The site on the two-component response regulator ARR17 from Geobacteraceae poses a problem of mixed chemistry. Hydrophobic side chains lie among acidic, basic and neutral polar groups, spread over helices and loops, so a binder has to cover greasy surface while accommodating the charges around it.

The target sequence: MKSVKILLVEDNPDDEFLTTRILCKLGYSAIDVVHQGGEALEYLFGEETHNYSTAIPIKKPDVILLDMRMPLINGIEFLEAAHANLKTHEIPVIVISSSKQEKEVNRCIELGAKAFLNKPLDSIEIGRAIVDYCPNHP

The starting design, a helical minibinder of 63 residues: PSPREERRQRRRDLFEMQRRFRRRAERGGLGAEDRRSLQEVVALLGRLIARVDQEAAEAAARQ

Co-folded model of the target and the binder:
């Protein structure tokens, strides 16, 4: 059975904890967390750092769970990078946000996000989104 | 910090990140696909820096 590797991009420690607990309850154990868009870019493009559990560059995740509001590089800016880049454009991105602005939702869809989920997270909703949009999900 | 100071700090942080990716893209032994991907990240960071500069110009024009 293939283990789905999840990259969670979330700068709020309370939301990180809650989301990780939901994911673990759903049976996902391969969860890497970064706290801003710049760290997400470094995760995807192989800066060897000790911020992760290994010194070896992180392999491509199967799905990215992306918070929209982050310092330095926000979710829209990150989506622009991931959508345009040959190594990452095929990685499904599920956006998680407290924003309900239609303009932001539409922009995320234009940039290739597979789903836009509102906080507080519903475990059924996020579980469904991962199953639906991760193409190699067992 | 003021909006101007925040824009300047954001610009510095983006520039430093761009420098790190640029250096990584220039290292020997890198495959062509990997170099291209890093160059795309460098280009994105350049576009974000340009947006910061545009925002600063727009703020100055409003004053």
């Amino acid at each position: 059975m293939k283990s789905v590797k999840i990259l969670l991009v979330e700068d709020n420690p309370d939301d990180e904890f809650l989301t990780t607990r939901i994911l673990c309850k759903l049976g996902y154990s391969a969860i890497d967390v970064v706290h801003q868009g710049g760290e997400a870019l470094e995760y995807l493009f192989g800066e060897e750092t000790h911020n992760y559990s290994t010194a070896i560059p992180i392999k491509k995740p199967d799905v990215i769970l992306l918070d929209m509001r982050m310092p330095l590089i926000n979710g829209i800016e990150f989506l622009e990078a991931a959508h345009a880049n040959l190594k990452t454009h095929e990685i499904p991105v599920i956006v998680i946000s407290s924003s309900k602005q239609e303009k932001e939702v539409n922009r995320c869809i234009e940039l290739g996000a597979k789903a836009f989920l509102n906080k507080p997270l519903d475990s059924i909703e996020i579980g469904r989104a991962i199953v639906d949009y991760c193409p190699n999900h067992p | 910090p003021s909006p101007r100071e925040e824009r300047r700090q954001r610009r510095r942080d983006l520039f430093e990140m761009q420098r790190r990716f640029r250096r990584r893209a220039e290292r020997g032994g890198l495959g062509a696909e990997d170099r291209r991907s890093l160059q795309e990240v460098v280009a994105l960071l350049g576009r974000l820096i340009a947006r910061v500069d545009q925002e600063a110009a727009e703020a100055a024009a409003r004053q």

All structures and binding effects described here are computed predictions, and none is an experimental measurement. The starting design has no reliably predicted placement on the target. Each mutant is made from, and compared with, the best design so far, which I call the working design.

## L44F in helix 2

With L44F, the design ranks far higher than the start. The binder now takes up a defined position, with Phe44 lying against target Leu41, Ile73, Glu77 and Ala81. There are no trustworthy leucine contacts to compare, but the broad aromatic ring probably fills this largely hydrophobic patch more completely. This mutant becomes the working design.

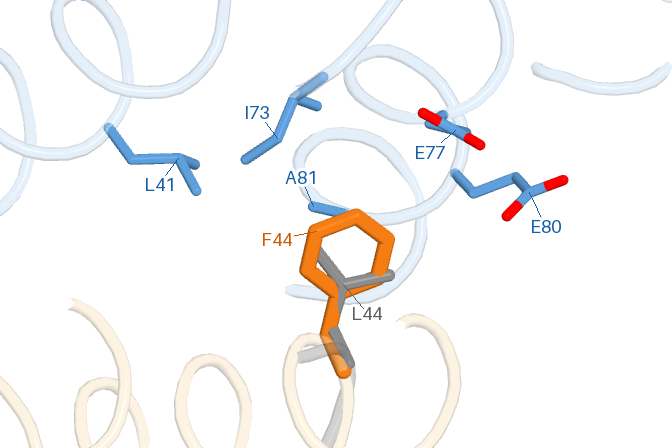
L44F, with the old side chain in gray, the new one in orange, and target Leu41, Ile73, Glu77, Glu80 and Ala81 in blue. Throughout, dashed lines are the polar contacts of just the one model drawn; the text follows the consensus of the predictions, so the two can differ.

## M17F in helix 1

M17F is expected to hurt. Binder Met17 rests on target Gly38 and Ile73, whereas phenylalanine meets Gly38, Glu42 and Leu72. Binder Phe44 also loses touch with target Ile73, which suggests that a rigid, bulky ring here disturbs the neighbouring packing. Methionine stays.

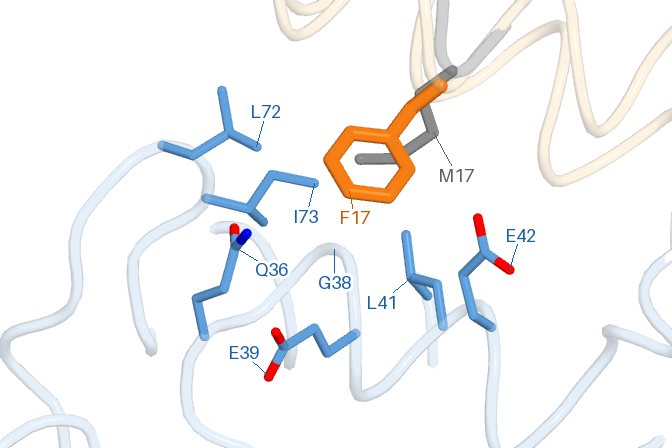
M17F beside target residues including Gly38, Glu42, Leu72 and Ile73.

## V41I in helix 2

V41I leaves the ranking about where it was. Isoleucine keeps valine's contact with target Phe45 and also reaches target Leu41. Elsewhere, binder Arg24 gains a hydrogen bond to the Phe45 backbone, and binder Leu38 settles against the same residue. These additions bring no clear benefit, so valine is retained.

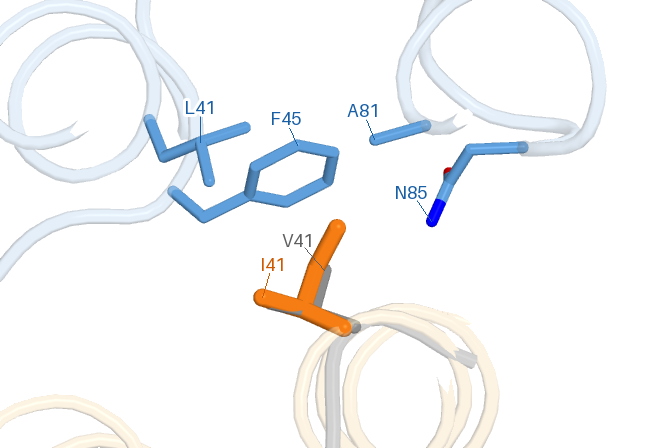
V41I with target Leu41, Phe45, Ala81 and Asn85.

## F21Q in helix 1

The F21Q mutant is expected to be a far weaker binder. Binder Phe21 covers Leu41, Glu42 and Phe45 on a target helix, and with glutamine there is no dependable bound arrangement. A flexible polar amide is presumably a poor substitute for a ring on this mostly nonpolar surface. The change is dropped.

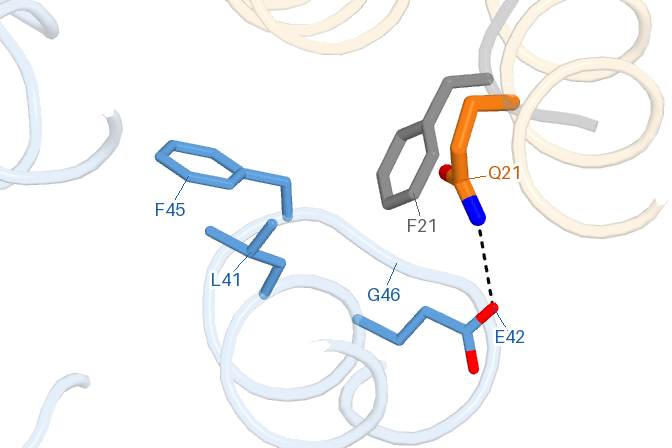
F21Q next to target Leu41, Glu42, Phe45 and Gly46.

## R10I in helix 1

R10I ranks far lower than the working design. Binder Arg10 lies against target Leu72, hydrogen bonds to its backbone and forms a salt bridge with target Glu77. Isoleucine can supply neither polar interaction, which may be why the binder's placement becomes uncertain. Arginine is kept.

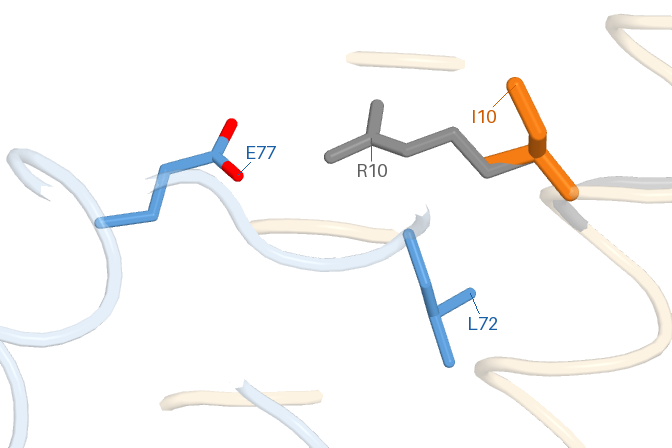
R10I laid onto the earlier design's pose, with target Leu72 and Glu77.

## E40K in helix 2

The modelled interface deteriorates sharply with E40K. Binder Glu40 hydrogen bonds to target Asn85, while the lysine mutant cannot be placed with confidence. Lysine's side chain cannot accept a hydrogen bond, and its positive charge may be unwelcome beside the target loop carrying Lys87. The change is discarded.

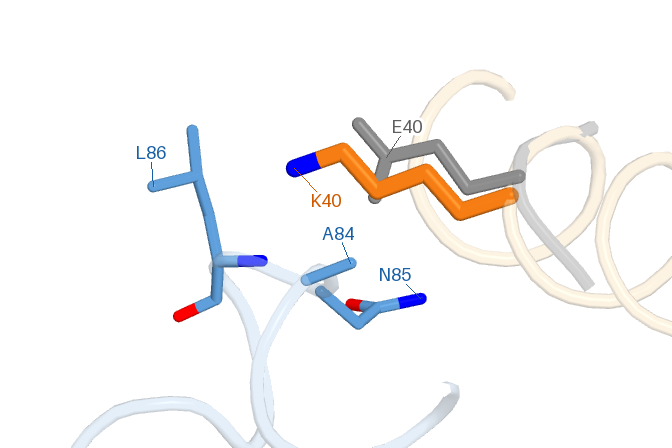
E40K superimposed on the earlier design's pose, near target Ala84, Asn85 and Leu86.

## E40Q in helix 2

The modelled interface improves with E40Q. In place of glutamate's hydrogen bond to target Asn85, glutamine rests against that residue and hydrogen bonds to the backbone of target Leu86. Binder Arg36 and Ser37 also come into contact with Leu86. A neutral amide, able both to donate and to accept hydrogen bonds, seems to suit this loop better than either charge. The working design is now L44F/E40Q.

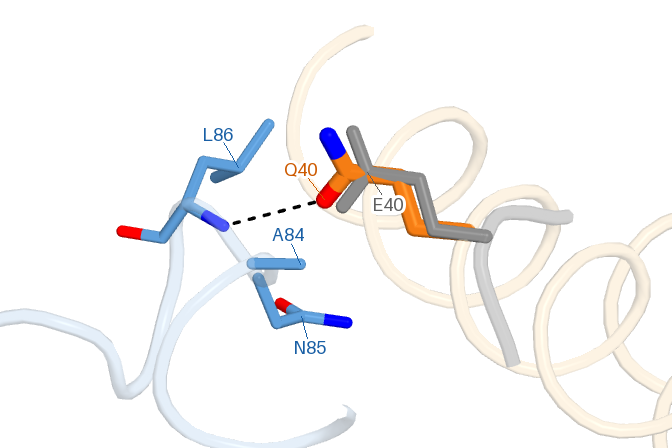
E40Q with target Ala84, Asn85 and Leu86.

## D13S in helix 1

D13S is expected to make little difference. Aspartate and serine both touch target Leu72, so this contact apparently does not depend on a negative charge. The working design keeps Asp13.

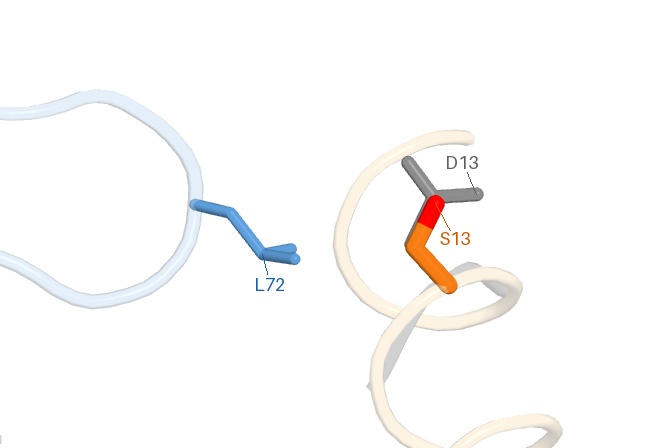
D13S beside target Leu72.

## E33R in helix 2

E33R is expected to hurt badly. Binder Glu33 leans on target Leu86 and forms a salt bridge with target Lys87, and the arginine mutant has no convincing predicted placement. Reversing the charge plausibly turns attraction to that lysine into repulsion. Glutamate stays.

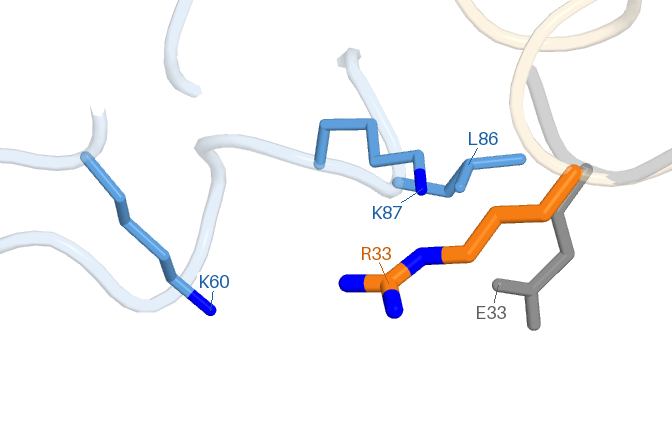
E33R laid onto the earlier design's pose, with target Lys60, Leu86 and Lys87.

## M17L in helix 1

M17L ranks about level with the working design. Leucine exchanges methionine's contacts with target Gly38 and Ile73 for contact with target Glu42. Those particular partners therefore look dispensable, perhaps as long as an aliphatic side chain of similar size occupies the space. The change is not carried forward.

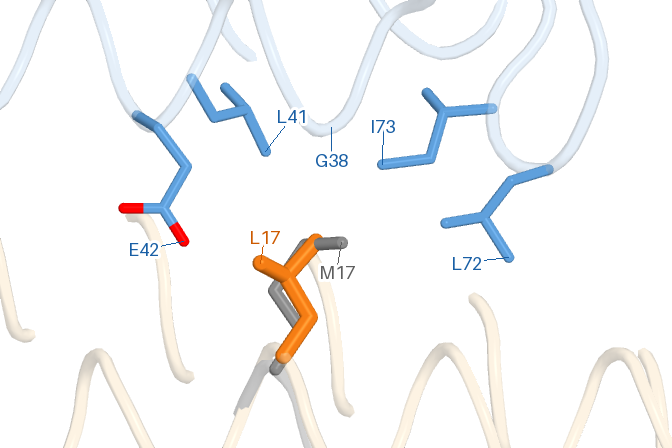
M17L among target Gly38, Leu41, Glu42, Leu72 and Ile73.

## D34H in helix 2

With D34H, the design is expected to be a weaker binder. Binder Asp34 makes a salt bridge with target Lys87, whereas histidine only grazes target Glu47, Ile56, Pro57 and Lys87. The mostly neutral ring seems to give up a charge pair without gaining useful packing, and aspartate is retained.

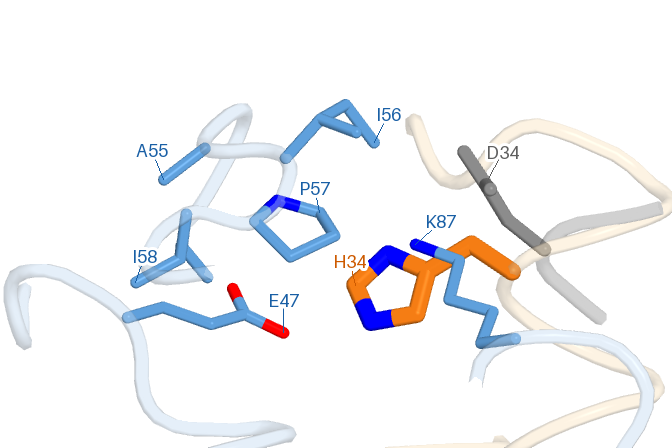
D34H near target residues including Glu47, Ile56, Pro57 and Lys87.

## R10P in helix 1

The R10P mutant ranks far lower. Arginine's hydrogen bond to target Leu72 and salt bridge with target Glu77 disappear, and proline scarcely reaches Leu72. Binder Met17 also loses target Ile73, although binder Gln40 gains a hydrogen bond to the backbone of target Ala84. The missing polar interactions are the likely cost, possibly compounded by proline's tendency to disrupt helices. Arg10 remains.

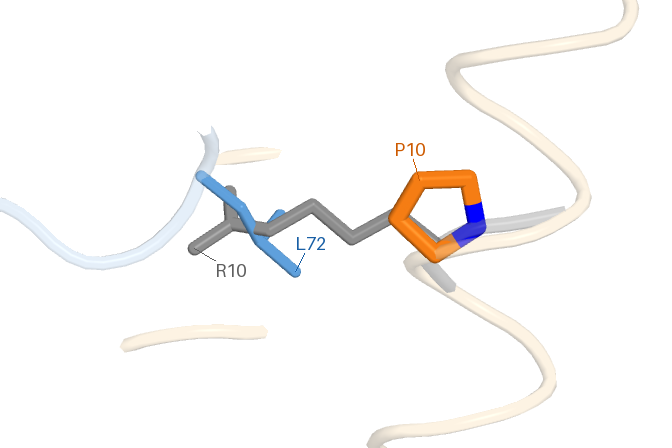
R10P beside target Leu72, with the old binder laid onto the new pose.

## M17N in helix 1

M17N makes the modelled interface deteriorate greatly. Where methionine sits against target Gly38 and Ile73, asparagine makes only glancing contact with target Gly38 and Leu72. Taken with phenylalanine and leucine, this suggests that the position needs a medium-sized hydrophobic side chain, and that asparagine is too short and polar. Methionine is kept.

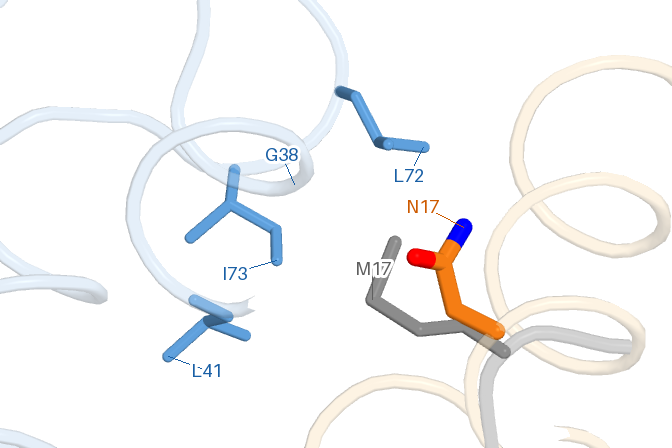
M17N with target Gly38, Leu41, Leu72 and Ile73.

## F21W in helix 1

The F21W mutant is expected to be a stronger binder. Tryptophan covers the same target residues as phenylalanine: Leu41, Glu42 and Phe45. Around it, binder Arg24 gains a hydrogen bond to the backbone of target Gly46 and contact with target Glu48, while binder Met17 picks up target Leu72. In exchange, binder Leu14 loses target Ile73, and binder Phe44 loses target Leu41.

The larger ring may cover the patch more fully and shift how helix 1 sits. The working design becomes L44F/E40Q/F21W.

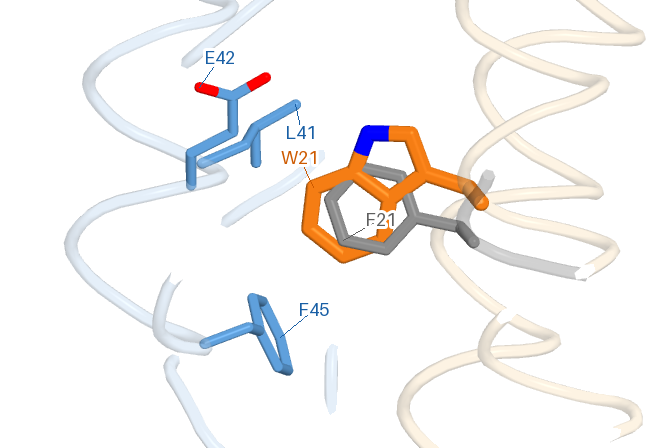
F21W against target Leu41, Glu42 and Phe45.

## S37P in helix 2

S37P is expected neither to help nor to hurt appreciably. Proline preserves serine's backbone hydrogen bond to target Asn85 and its contact with Lys87, while trading target Leu86 for Phe45. Binder Gln40 gains packing against Leu86, but binder Glu33 loses both that residue and its salt bridge to Lys87, and binder Arg24 no longer lies against target Glu48. Gains and losses may roughly cancel, and serine stays.

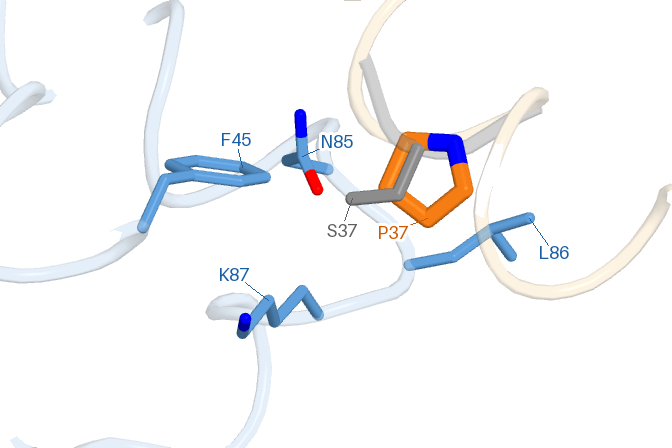
S37P with target Phe45, Asn85, Leu86 and Lys87.

## E33N in helix 2

E33N ranks far lower and is set aside. Binder Glu33 lies along target Leu86 and Lys87 and pairs with the lysine's charge, while asparagine leaves the complex poorly defined. Since neutral and positive replacements both fare badly, an acidic side chain appears to matter. The salt bridge alone cannot explain this, however, because S37P loses it at no net cost.

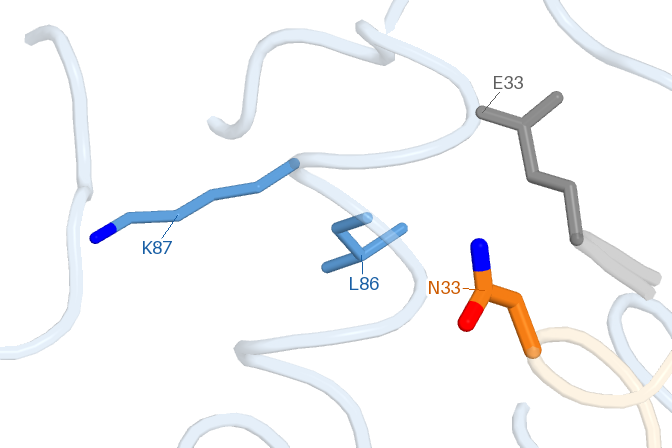
E33N next to target Leu86 and Lys87.

## R10L in helix 1

R10L is expected to hurt severely. The change removes the side chain that bonds to the backbone of target Leu72 and pairs with target Glu77, and no reliable bound position emerges. As with isoleucine and proline, a nonpolar residue seems unable to stand in for arginine's long reach and charged tip. The change is dropped.

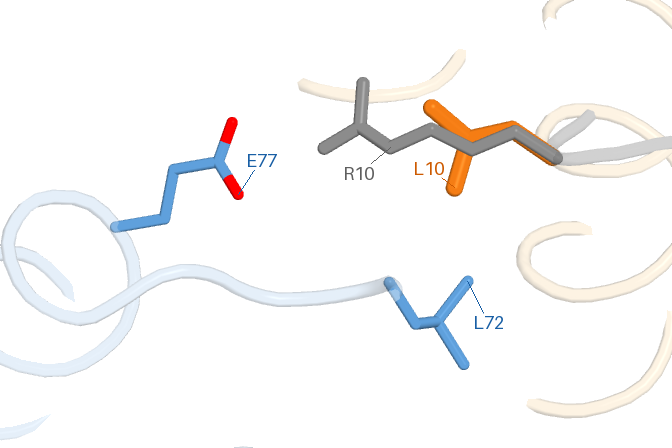
R10L superimposed on the earlier design's pose, with target Leu72 and Glu77.

## The resulting design

The best design overall is L44F/E40Q/F21W, which ranks far higher than the start and has a confidently predicted interface.

Its sequence: PSPREERRQRRRDLFEMQRRWRRRAERGGLGAEDRRSLQQVVAFLGRLIARVDQEAAEAAARQ

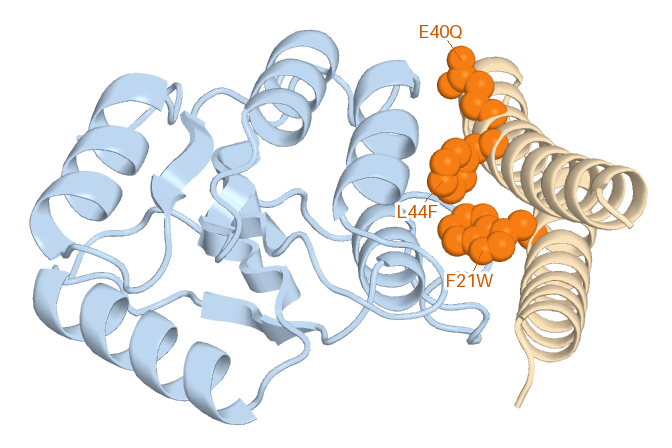
The whole final complex, with the target in pale blue, the binder in pale orange and the side chains changed by L44F/E40Q/F21W as orange spheres.

## What this target wants

The predictions favor an aromatic anchor on each binder helix: Phe44 against target Ile73, Glu77 and Ala81, and Trp21 against target Leu41, Glu42 and Phe45. Binder position 17 does best with a medium-sized hydrophobic side chain, methionine or leucine. Binder Leu14, Leu38, Val41 and Leu48 complete the packing.

Around this core, the predictions favor matched polar groups. Binder Arg10 engages target Glu77 and the Leu72 backbone, acidic binder residues 33 and 34 face target Lys87, and neutral Gln40 bonds to the backbone of target Leu86. Binder Arg20, Arg24 and Arg51 pair with target Glu42, Glu48 and Glu80 respectively, although no mutant tests their importance.

The binder tolerates D13S, S37P and V41I without predicted gain. The changes to avoid are a nonpolar residue at position 10, a polar amide at 17 or 21, a bulky ring at 17, loss of the acid at 33 or 34, and lysine at 40.